# Designing a minibinder against a GST N-terminal domain-containing protein

The target is a GST N-terminal domain-containing protein.

Target sequence: MTVHADDLALYHHELCGFCMRVRSVMERLGLTMEMRDIRREPGHRQALIEDGGRGMVPCLLITSPDGTQTWLYESSDIIAYLVERFGTAGEAARG

Starting minibinder: DNNGVDVPGMSEDEAVDLLARIYRRQMPVPLELLKNFVRSVAELPDRREAFEILREDALKMTPSDARLMIRVARRALRLAYARR

In silico complex, binder last:
């Protein structure tokens, strides 16, 4: 019952409280994605700053089918996106 | 505005509890898990790194919560690292 989203990557680290909130929502939704730990992989921190524009976590990278990238930096926006995309699908399947 | 913050005299356990409650205002995570999270941060070998982690979270809160969080975090880490 786990869904893996190939178009998503979460920039995070293990000791970030707001990252924990996002991961908690992912667990509730049965959702996995590529996890980019900025404390273990310096290249991820660099990409977050250079390509995303800010070195803050959590940040959700969304890659559209046409290759367009969206960088969501606020945990509330990230959670809203995930719940709408994956929570509605899971809940709406029953009615 | 830190003038109304009631941190002086707070024990380590009370500081951890208050940090967890500040996080609880931001997310629906059980308080005990938030306390465990805070203690895990305080167990890092580097006190400055532990503080930076908590400070980064505080920057995502309201200004008043952030100020309280930073004051309480500073006290919690001072007490935790003094025990080690």
């Amino acid at each position: 019952m786990t869904v893996h989203a190939d178009d998503l990557a979460l920039y995070h680290h293990e000791l970030c409280g707001f990252c924990m909130r996002v991961r908690s929502v992912m667990e509730r939704l049965g959702l996995t994605m590529e996890m980019r730990d900025i404390r273990r992989e310096p290249g991820h921190r660099q990409a977050l700053i250079e390509d995303g524009g800010r070195g803050m976590v959590p940040c959700l990278l969304i890659t559209s089918p046409d290759g367009t990238q969206t960088w969501l930096y606020e945990s509330s926006d990230i959670i809203a996106y995930l719940v709408e995309r994956f929570g509605t699908a899971g809940e709406a399947a029953r009615g | 505005d830190n003038n109304g913050v009631d941190v002086p005299g707070m024990s380590e356990d009370e500081a951890v509890d208050l940090l967890a409650r500040i996080y609880r205002r931001q997310m629906p995570v059980p308080l005990e898990l938030l306390k465990n999270f805070v203690r895990s941060v305080a167990e890092l070998p580097d006190r400055r790194e532990a503080f930076e982690i908590l400070r980064e979270d505080a920057l995502k809160m309201t200004p008043s919560d952030a100020r309280l969080m930073i004051r309480v975090a500073r006290r919690a880490l001072r007490l935790a690292y003094a025990r080690r």

None of these binders has been made or assayed, so every structure and binding effect below is computed rather than measured.

## The target backbone at Gly17 and the binder's second helix

The first mutant is Asp57→Leu. In the starting design, Asp57 on the binder's third helix hydrogen-bonds to the backbone of target Gly17 and rests against target Phe18. The substitution is predicted to be severely damaging. The model no longer places the binder reliably, probably because leucine, though similar in size, cannot accept a hydrogen bond.

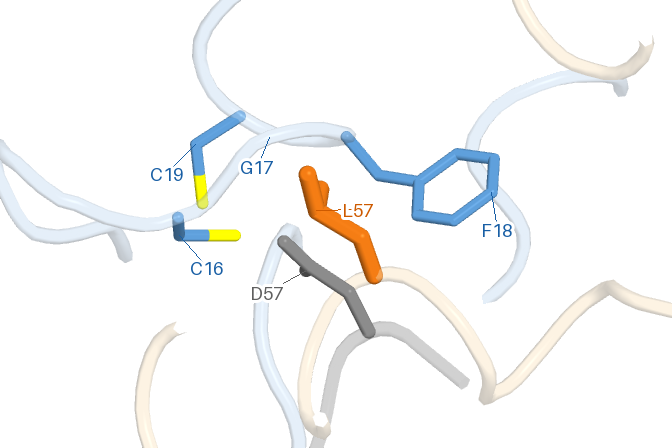
Asp57→Leu overlaid on the earlier pose near target Cys16, Gly17, Phe18 and Cys19, with the old side chain gray, the new one orange and target residues blue. In every panel, a dashed line is a polar contact in that particular model; the text goes by what most predictions agree on, which may be fewer bonds.

Asp57→Asn turns the carboxylate that meets target Gly17 into an amide. This is expected to reduce affinity sharply, and the starting design remains the current lead. No dependable binding geometry emerges. Asparagine keeps the shape and can still accept a hydrogen bond, which suggests that the negative charge itself matters.

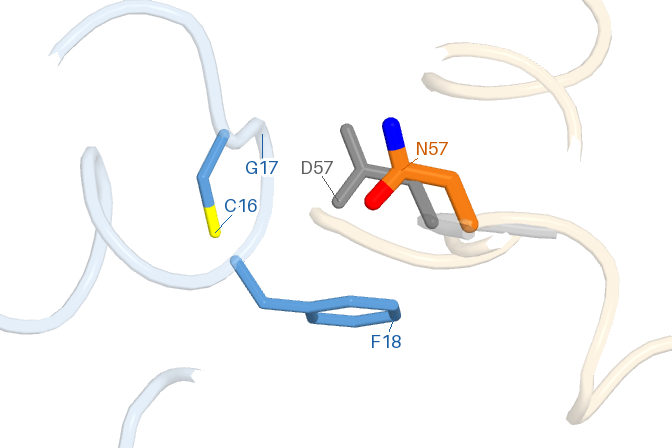
Asp57→Asn beside target Cys16, Gly17 and Phe18.

Leu33→Asp alters a residue on the binder's second helix that has no consistent contact with the target. It is computed to be favorable, and this mutant becomes the current lead. Asp33 makes no lasting contact either, but its neighbor Leu34 now lies against target Met20. A small adjustment of the helix could be responsible, although the contacts at position 33 offer no explanation.

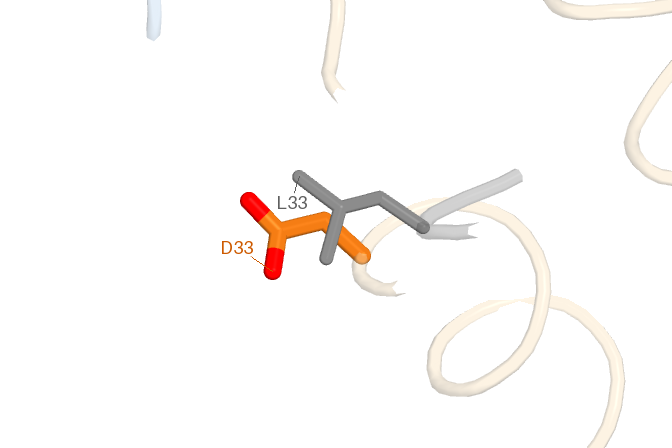
Leu33→Asp, with no target residue near enough to be drawn.

With Asp33 in place, the next mutant repeats Asp57→Asn at the contact with target Gly17 and Phe18. It is far less likely to bind than the current lead, by the model. Its placement is again uncertain, so the change on the second helix apparently cannot make up for the missing carboxylate.

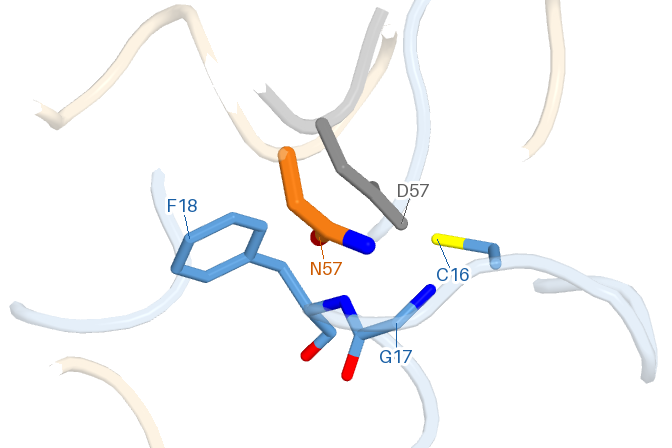
Asp57→Asn superimposed on the earlier pose, with target Cys16, Gly17 and Phe18.

Asp57→Lys puts a long, positive side chain where the aspartate bonds to target Gly17. The result is computed to be strongly unfavorable, with no well-defined complex. A backbone NH needs an acceptor, and lysine's ammonium group can only donate, which is one likely reason.

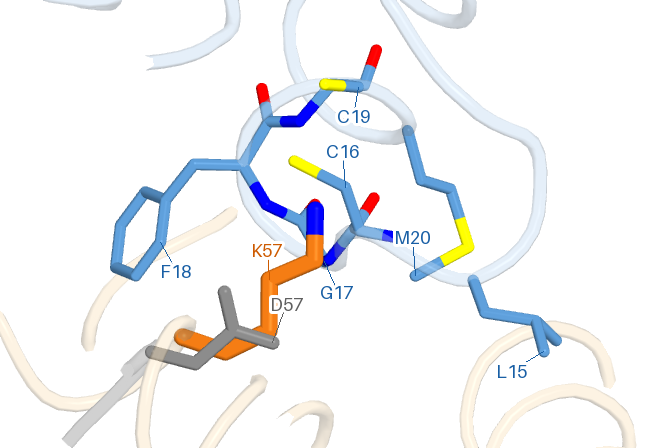
Asp57→Lys overlaid on the earlier pose, along target residues Leu15 through Met20.

Asp57→Thr offers target Gly17 and Phe18 a hydroxyl and a methyl group in place of the acid. The substitution is expected to reduce affinity greatly. The model cannot settle on how this mutant sits. Threonine is neutral and its oxygen lies closer to the main chain, so it plausibly lacks both the charge and the reach of aspartate.

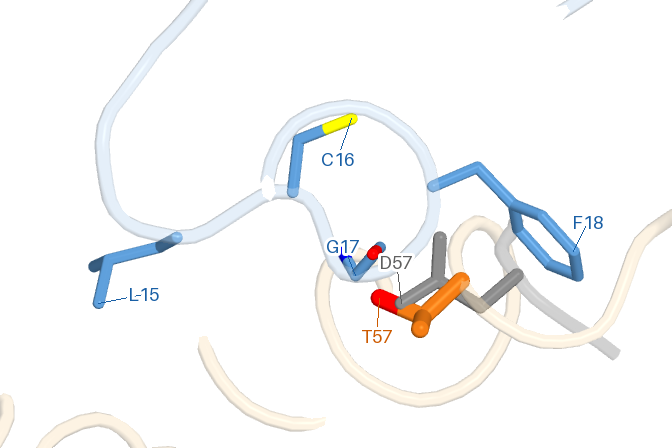
Asp57→Thr placed on the earlier pose, next to target Leu15, Cys16, Gly17 and Phe18.

Asp57→Tyr brings an aromatic ring to the position that touches target Phe18 and bonds to Gly17. It is predicted to be highly damaging, and the current lead keeps Asp57. There is no trustworthy pose in which to look for ring stacking. Since nonpolar, neutral polar, basic and aromatic replacements all fare badly, the simplest inference is that this stretch of target backbone needs a compact, negatively charged acceptor.

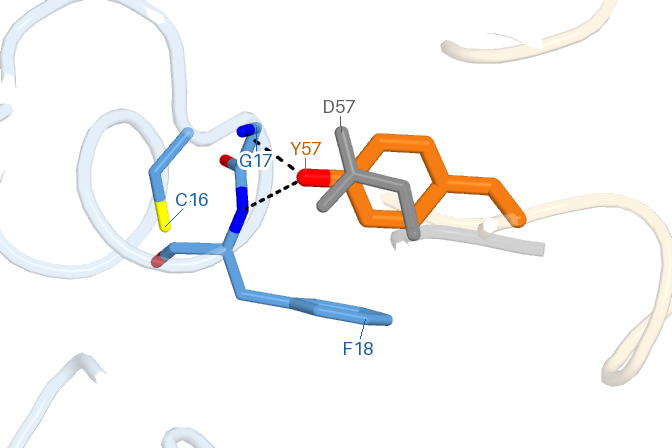
Asp57→Tyr with target Cys16, Gly17 and Phe18.

## Around target Phe18 and Arg39

Lys60→Leu changes a third-helix residue that lies along target Phe18 and hydrogen-bonds to the backbone of target Val57. By the model, this mutant is much less likely to bind. Leu60 still meets Phe18, but the hydrogen bond is gone. Lysine combines a flexible hydrocarbon stem with a donor at its tip, and a branched, purely nonpolar side chain seems a poor stand-in.

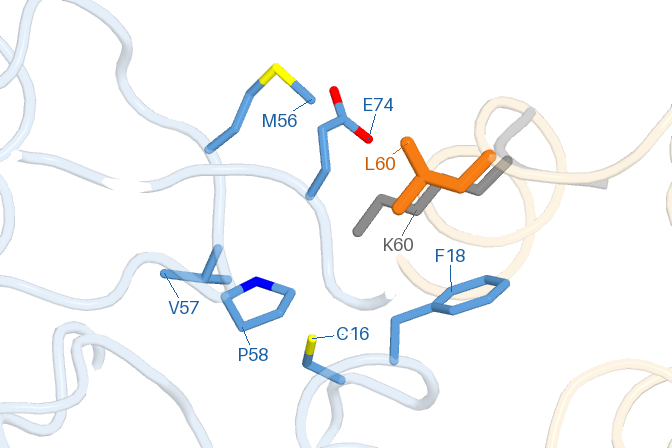
Lys60→Leu among target residues including Phe18, Met56, Val57 and Pro58.

Leu44→Lys sits in the loop between the binder's second and third helices, where the leucine touches target Leu15. The substitution is computed to be very unfavorable. Lys44 retains the contact with Leu15 but brings its positive charge close to target Arg39, so electrostatic repulsion is the likely cost.

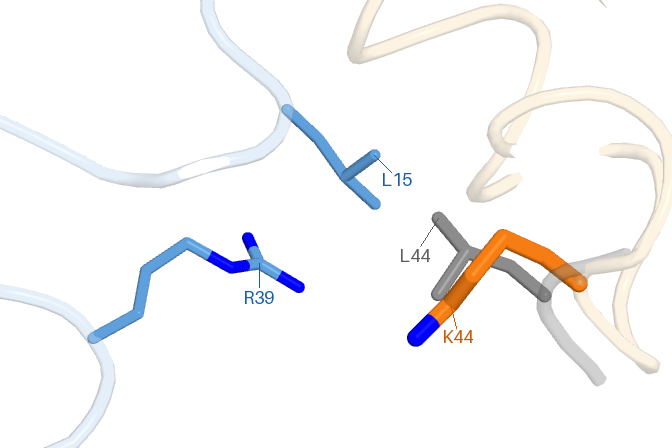
Leu44→Lys near target Leu15 and Arg39.

Met61→Ser shortens a residue in the loop after the binder's third helix, where methionine leans on target Phe18. This is expected to reduce affinity by a wide margin. The binder is left without a reliable placement. Serine is small and polar, and presumably cannot cover the aromatic ring as methionine does.

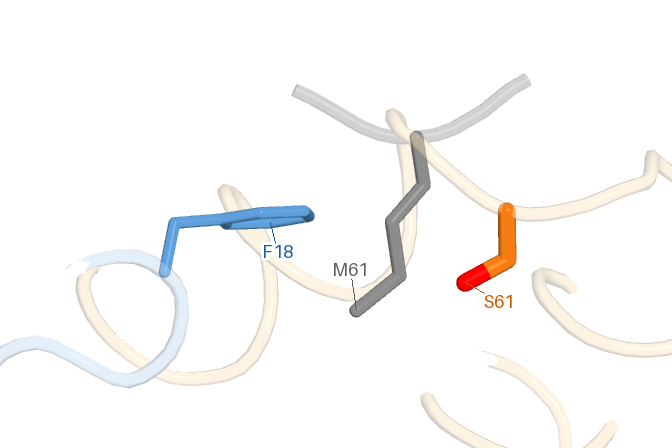
Met61→Ser beside target Phe18.

Glu49→Ile replaces the third-helix glutamate that forms a salt bridge with target Arg39. The change is predicted to be heavily damaging, and the model finds no convincing arrangement of the two proteins. Isoleucine cannot pair with a guanidinium group, so the lost salt bridge is the probable cause. Together with Leu44→Lys, this points to a preference for negative charge near Arg39.

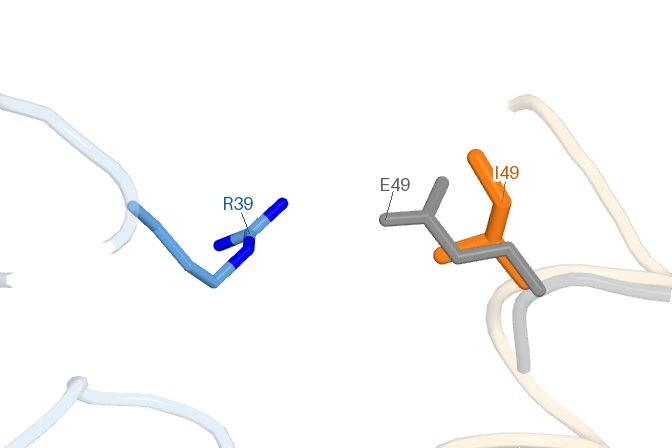
Glu49→Ile opposite target Arg39.

Lys60→Ile places a β-branched side chain at the position that contacts target Phe18 and the Val57 backbone. It is computed to be strongly unfavorable. Unlike the leucine mutant, this one has no dependable pose. Isoleucine cannot donate the hydrogen bond, and its bulk close to the helix backbone may also fit poorly.

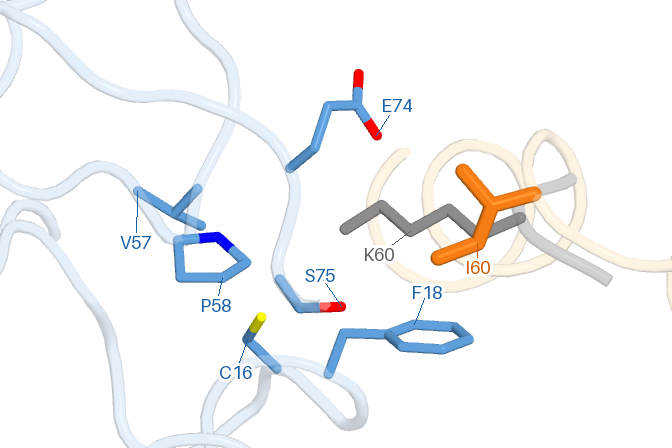
Lys60→Ile with nearby target residues including Phe18, Val57, Pro58 and Glu74.

Lys60→Gly removes the side chain that reaches target Phe18 and Val57 altogether. The substitution is expected to reduce affinity, though less drastically than leucine or isoleucine, and Lys60 stays. Gly60 only grazes Phe18 and makes no bond to Val57. None of the three replacements has lysine's donor, which could explain their shared direction. The milder result for glycine hints that branched nonpolar bulk carries an extra penalty here, but the contacts do not establish that.

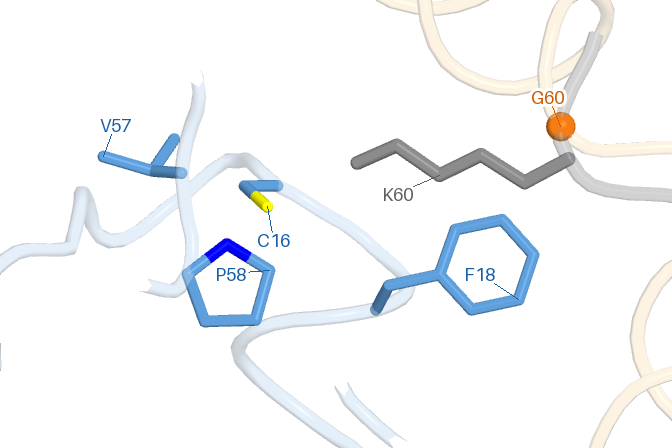
Lys60→Gly near target Cys16, Phe18, Val57 and Pro58.

## Nonpolar contacts at target Leu15 and Phe18, and the binder's fourth helix

Ile53→Val trims one carbon from a third-helix residue that sits against target Leu15. The mutant is far less likely to bind, by the model. Val53 still touches Leu15, while at target Met20 the binder gains a contact from Val29 and loses the one from Leu34. A looser fit at Leu15 may let the binder shift, although these modest changes do not fully account for so large an effect.

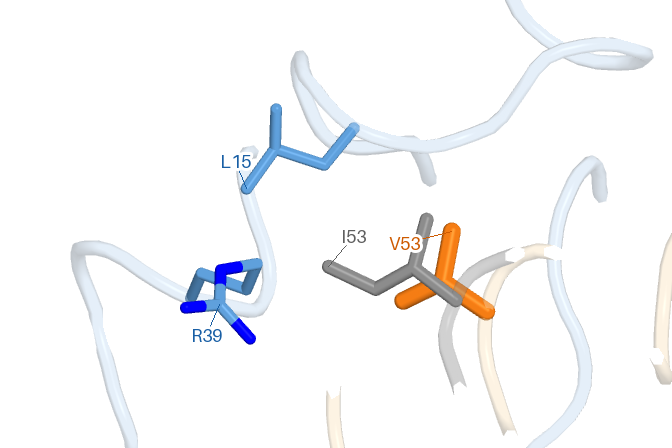
Ile53→Val beside target Leu15 and Arg39.

Met61→Leu exchanges the loop methionine on target Phe18 for a branched residue of similar volume. It is predicted to be damaging, if less so than serine. Leu61 makes only glancing contact with the ring, and binder Leu34 comes away from target Met20. Hydrophobic character seems to recover part of what serine loses, with methionine's length and flexibility probably supplying the rest.

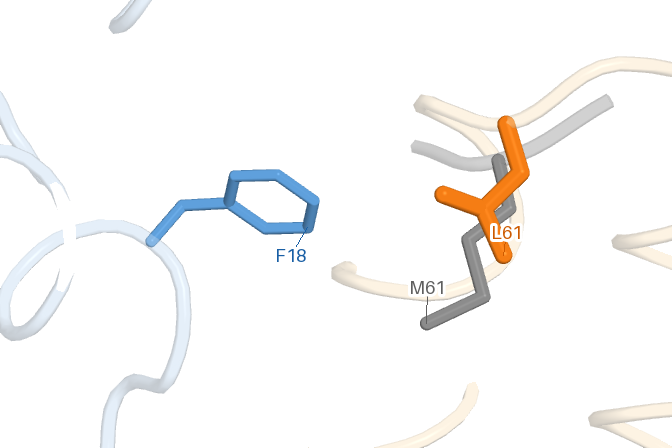
Met61→Leu next to target Phe18.

Met69→Phe lies on the binder's fourth helix, at a position with no persistent target contact. The substitution is computed to be highly unfavorable, so the current lead still differs from the start only by Leu33→Asp. Phe69 does not engage the target either, and the contact between binder Leu34 and target Met20 disappears. The rigid ring might disturb the binder's own packing, but the interface contacts leave the result largely unexplained.

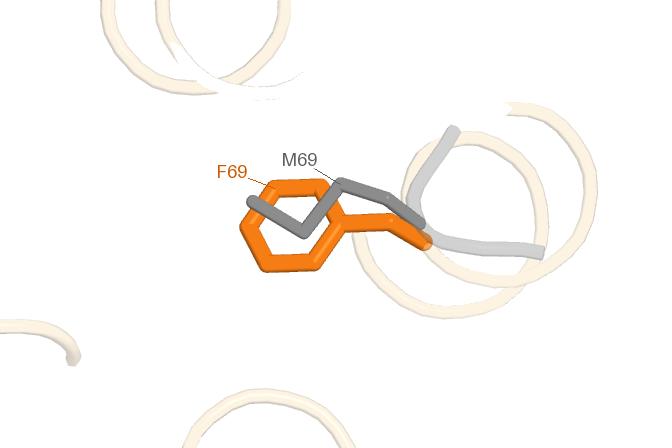
Met69→Phe with the old binder overlaid on the new pose and no target residue close enough to draw.

## The target helix around Met20

Val29→Met lengthens a residue in the loop between the binder's first two helices, where valine just brushes target Ser24. This is expected to enhance affinity, and the mutant becomes the current lead, with Asp33 retained. Met29 reaches target Met20 and Arg21, while binder Leu34 loses its contact with Met20. The longer, flexible chain probably covers nonpolar surface that valine cannot, including the hydrocarbon stem of the arginine. The result also suggests that losing the Leu34 contact is not enough by itself to explain the earlier setbacks.

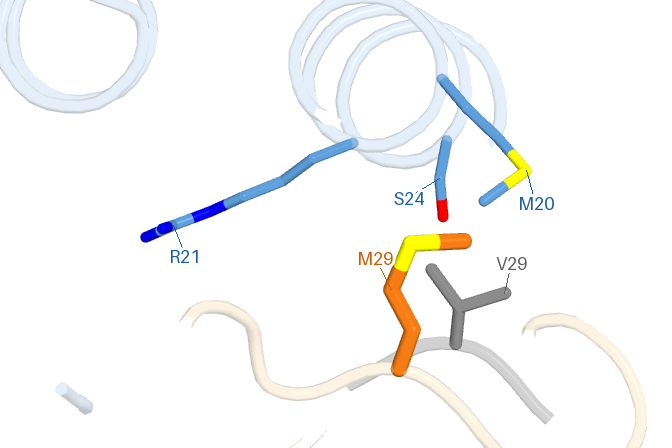
Val29→Met with target Met20, Arg21 and Ser24.

Phe37→Leu changes a second-helix residue whose ring spans target Leu15, Cys16, Gly17 and Met20. The substitution is predicted to be advantageous and is carried forward. Leu37 keeps the contacts with Leu15 and Met20 and gives up those with Cys16 and Gly17. Meanwhile, binder Tyr23 meets target Gly17, and binder Met29 extends to target Ser24. One reading is that the smaller side chain preserves the useful hydrophobic contacts while letting its neighbors settle closer to the target.

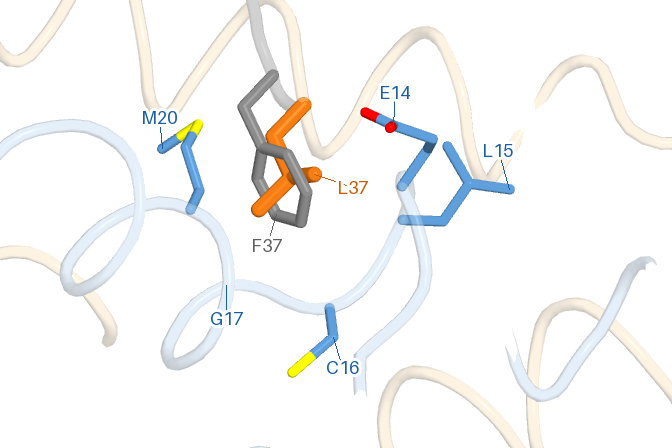
Phe37→Leu among target Glu14, Leu15, Cys16, Gly17 and Met20.

## The interface as a whole

The best design overall is Val29→Met/Leu33→Asp/Phe37→Leu. By the model, it is far more likely to bind than the starting design, and its interface is predicted with confidence.

Final sequence: DNNGVDVPGMSEDEAVDLLARIYRRQMPMPLEDLKNLVRSVAELPDRREAFEILREDALKMTPSDARLMIRVARRALRLAYARR

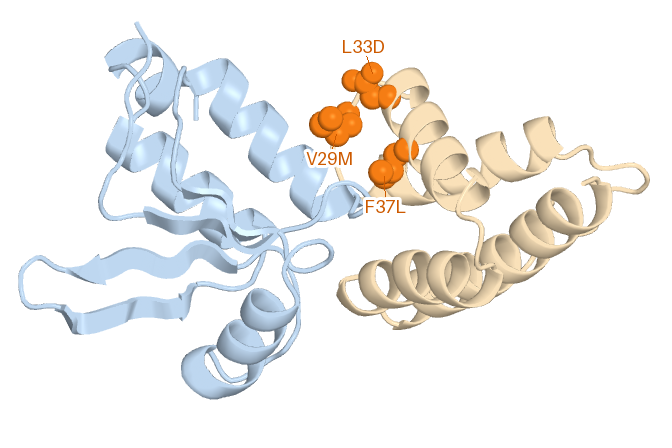
The whole final complex, with the target pale blue, the binder pale orange and the side chains of Val29→Met/Leu33→Asp/Phe37→Leu as orange spheres.

The predictions favor a binder whose third helix supplies well-matched polar groups. That means aspartate at 57 for the backbone of target Gly17, lysine at 60 for the backbone of target Val57, and glutamate at 49 for target Arg39. Binder Glu56 also pairs with target Arg45 in the final model, though no mutant tests its importance.

Around those anchors, they favor nonpolar side chains of the appropriate reach. Target Phe18 is covered by binder Gln26, Met27, Lys60 and Met61 alongside Asp57, with methionine preferred over leucine or serine at 61. Target Leu15 meets binder Leu37, Val41, Leu44 and Ile53. Size matters in both directions there, since isoleucine is preferred to the smaller valine at 53 and leucine to the larger phenylalanine at 37. Target Met20, Arg21 and Ser24 suit a long, flexible methionine at binder position 29. Aspartate is preferred to leucine at binder position 33, apparently for indirect reasons.

On the binder, the predictions argue against replacing Asp57, stripping the charged groups from Glu49 or Lys60, shortening Ile53 or Met61, and placing positive charge at 44 near target Arg39. They also disfavor phenylalanine at 69, even though that position has no consistent contact with the target.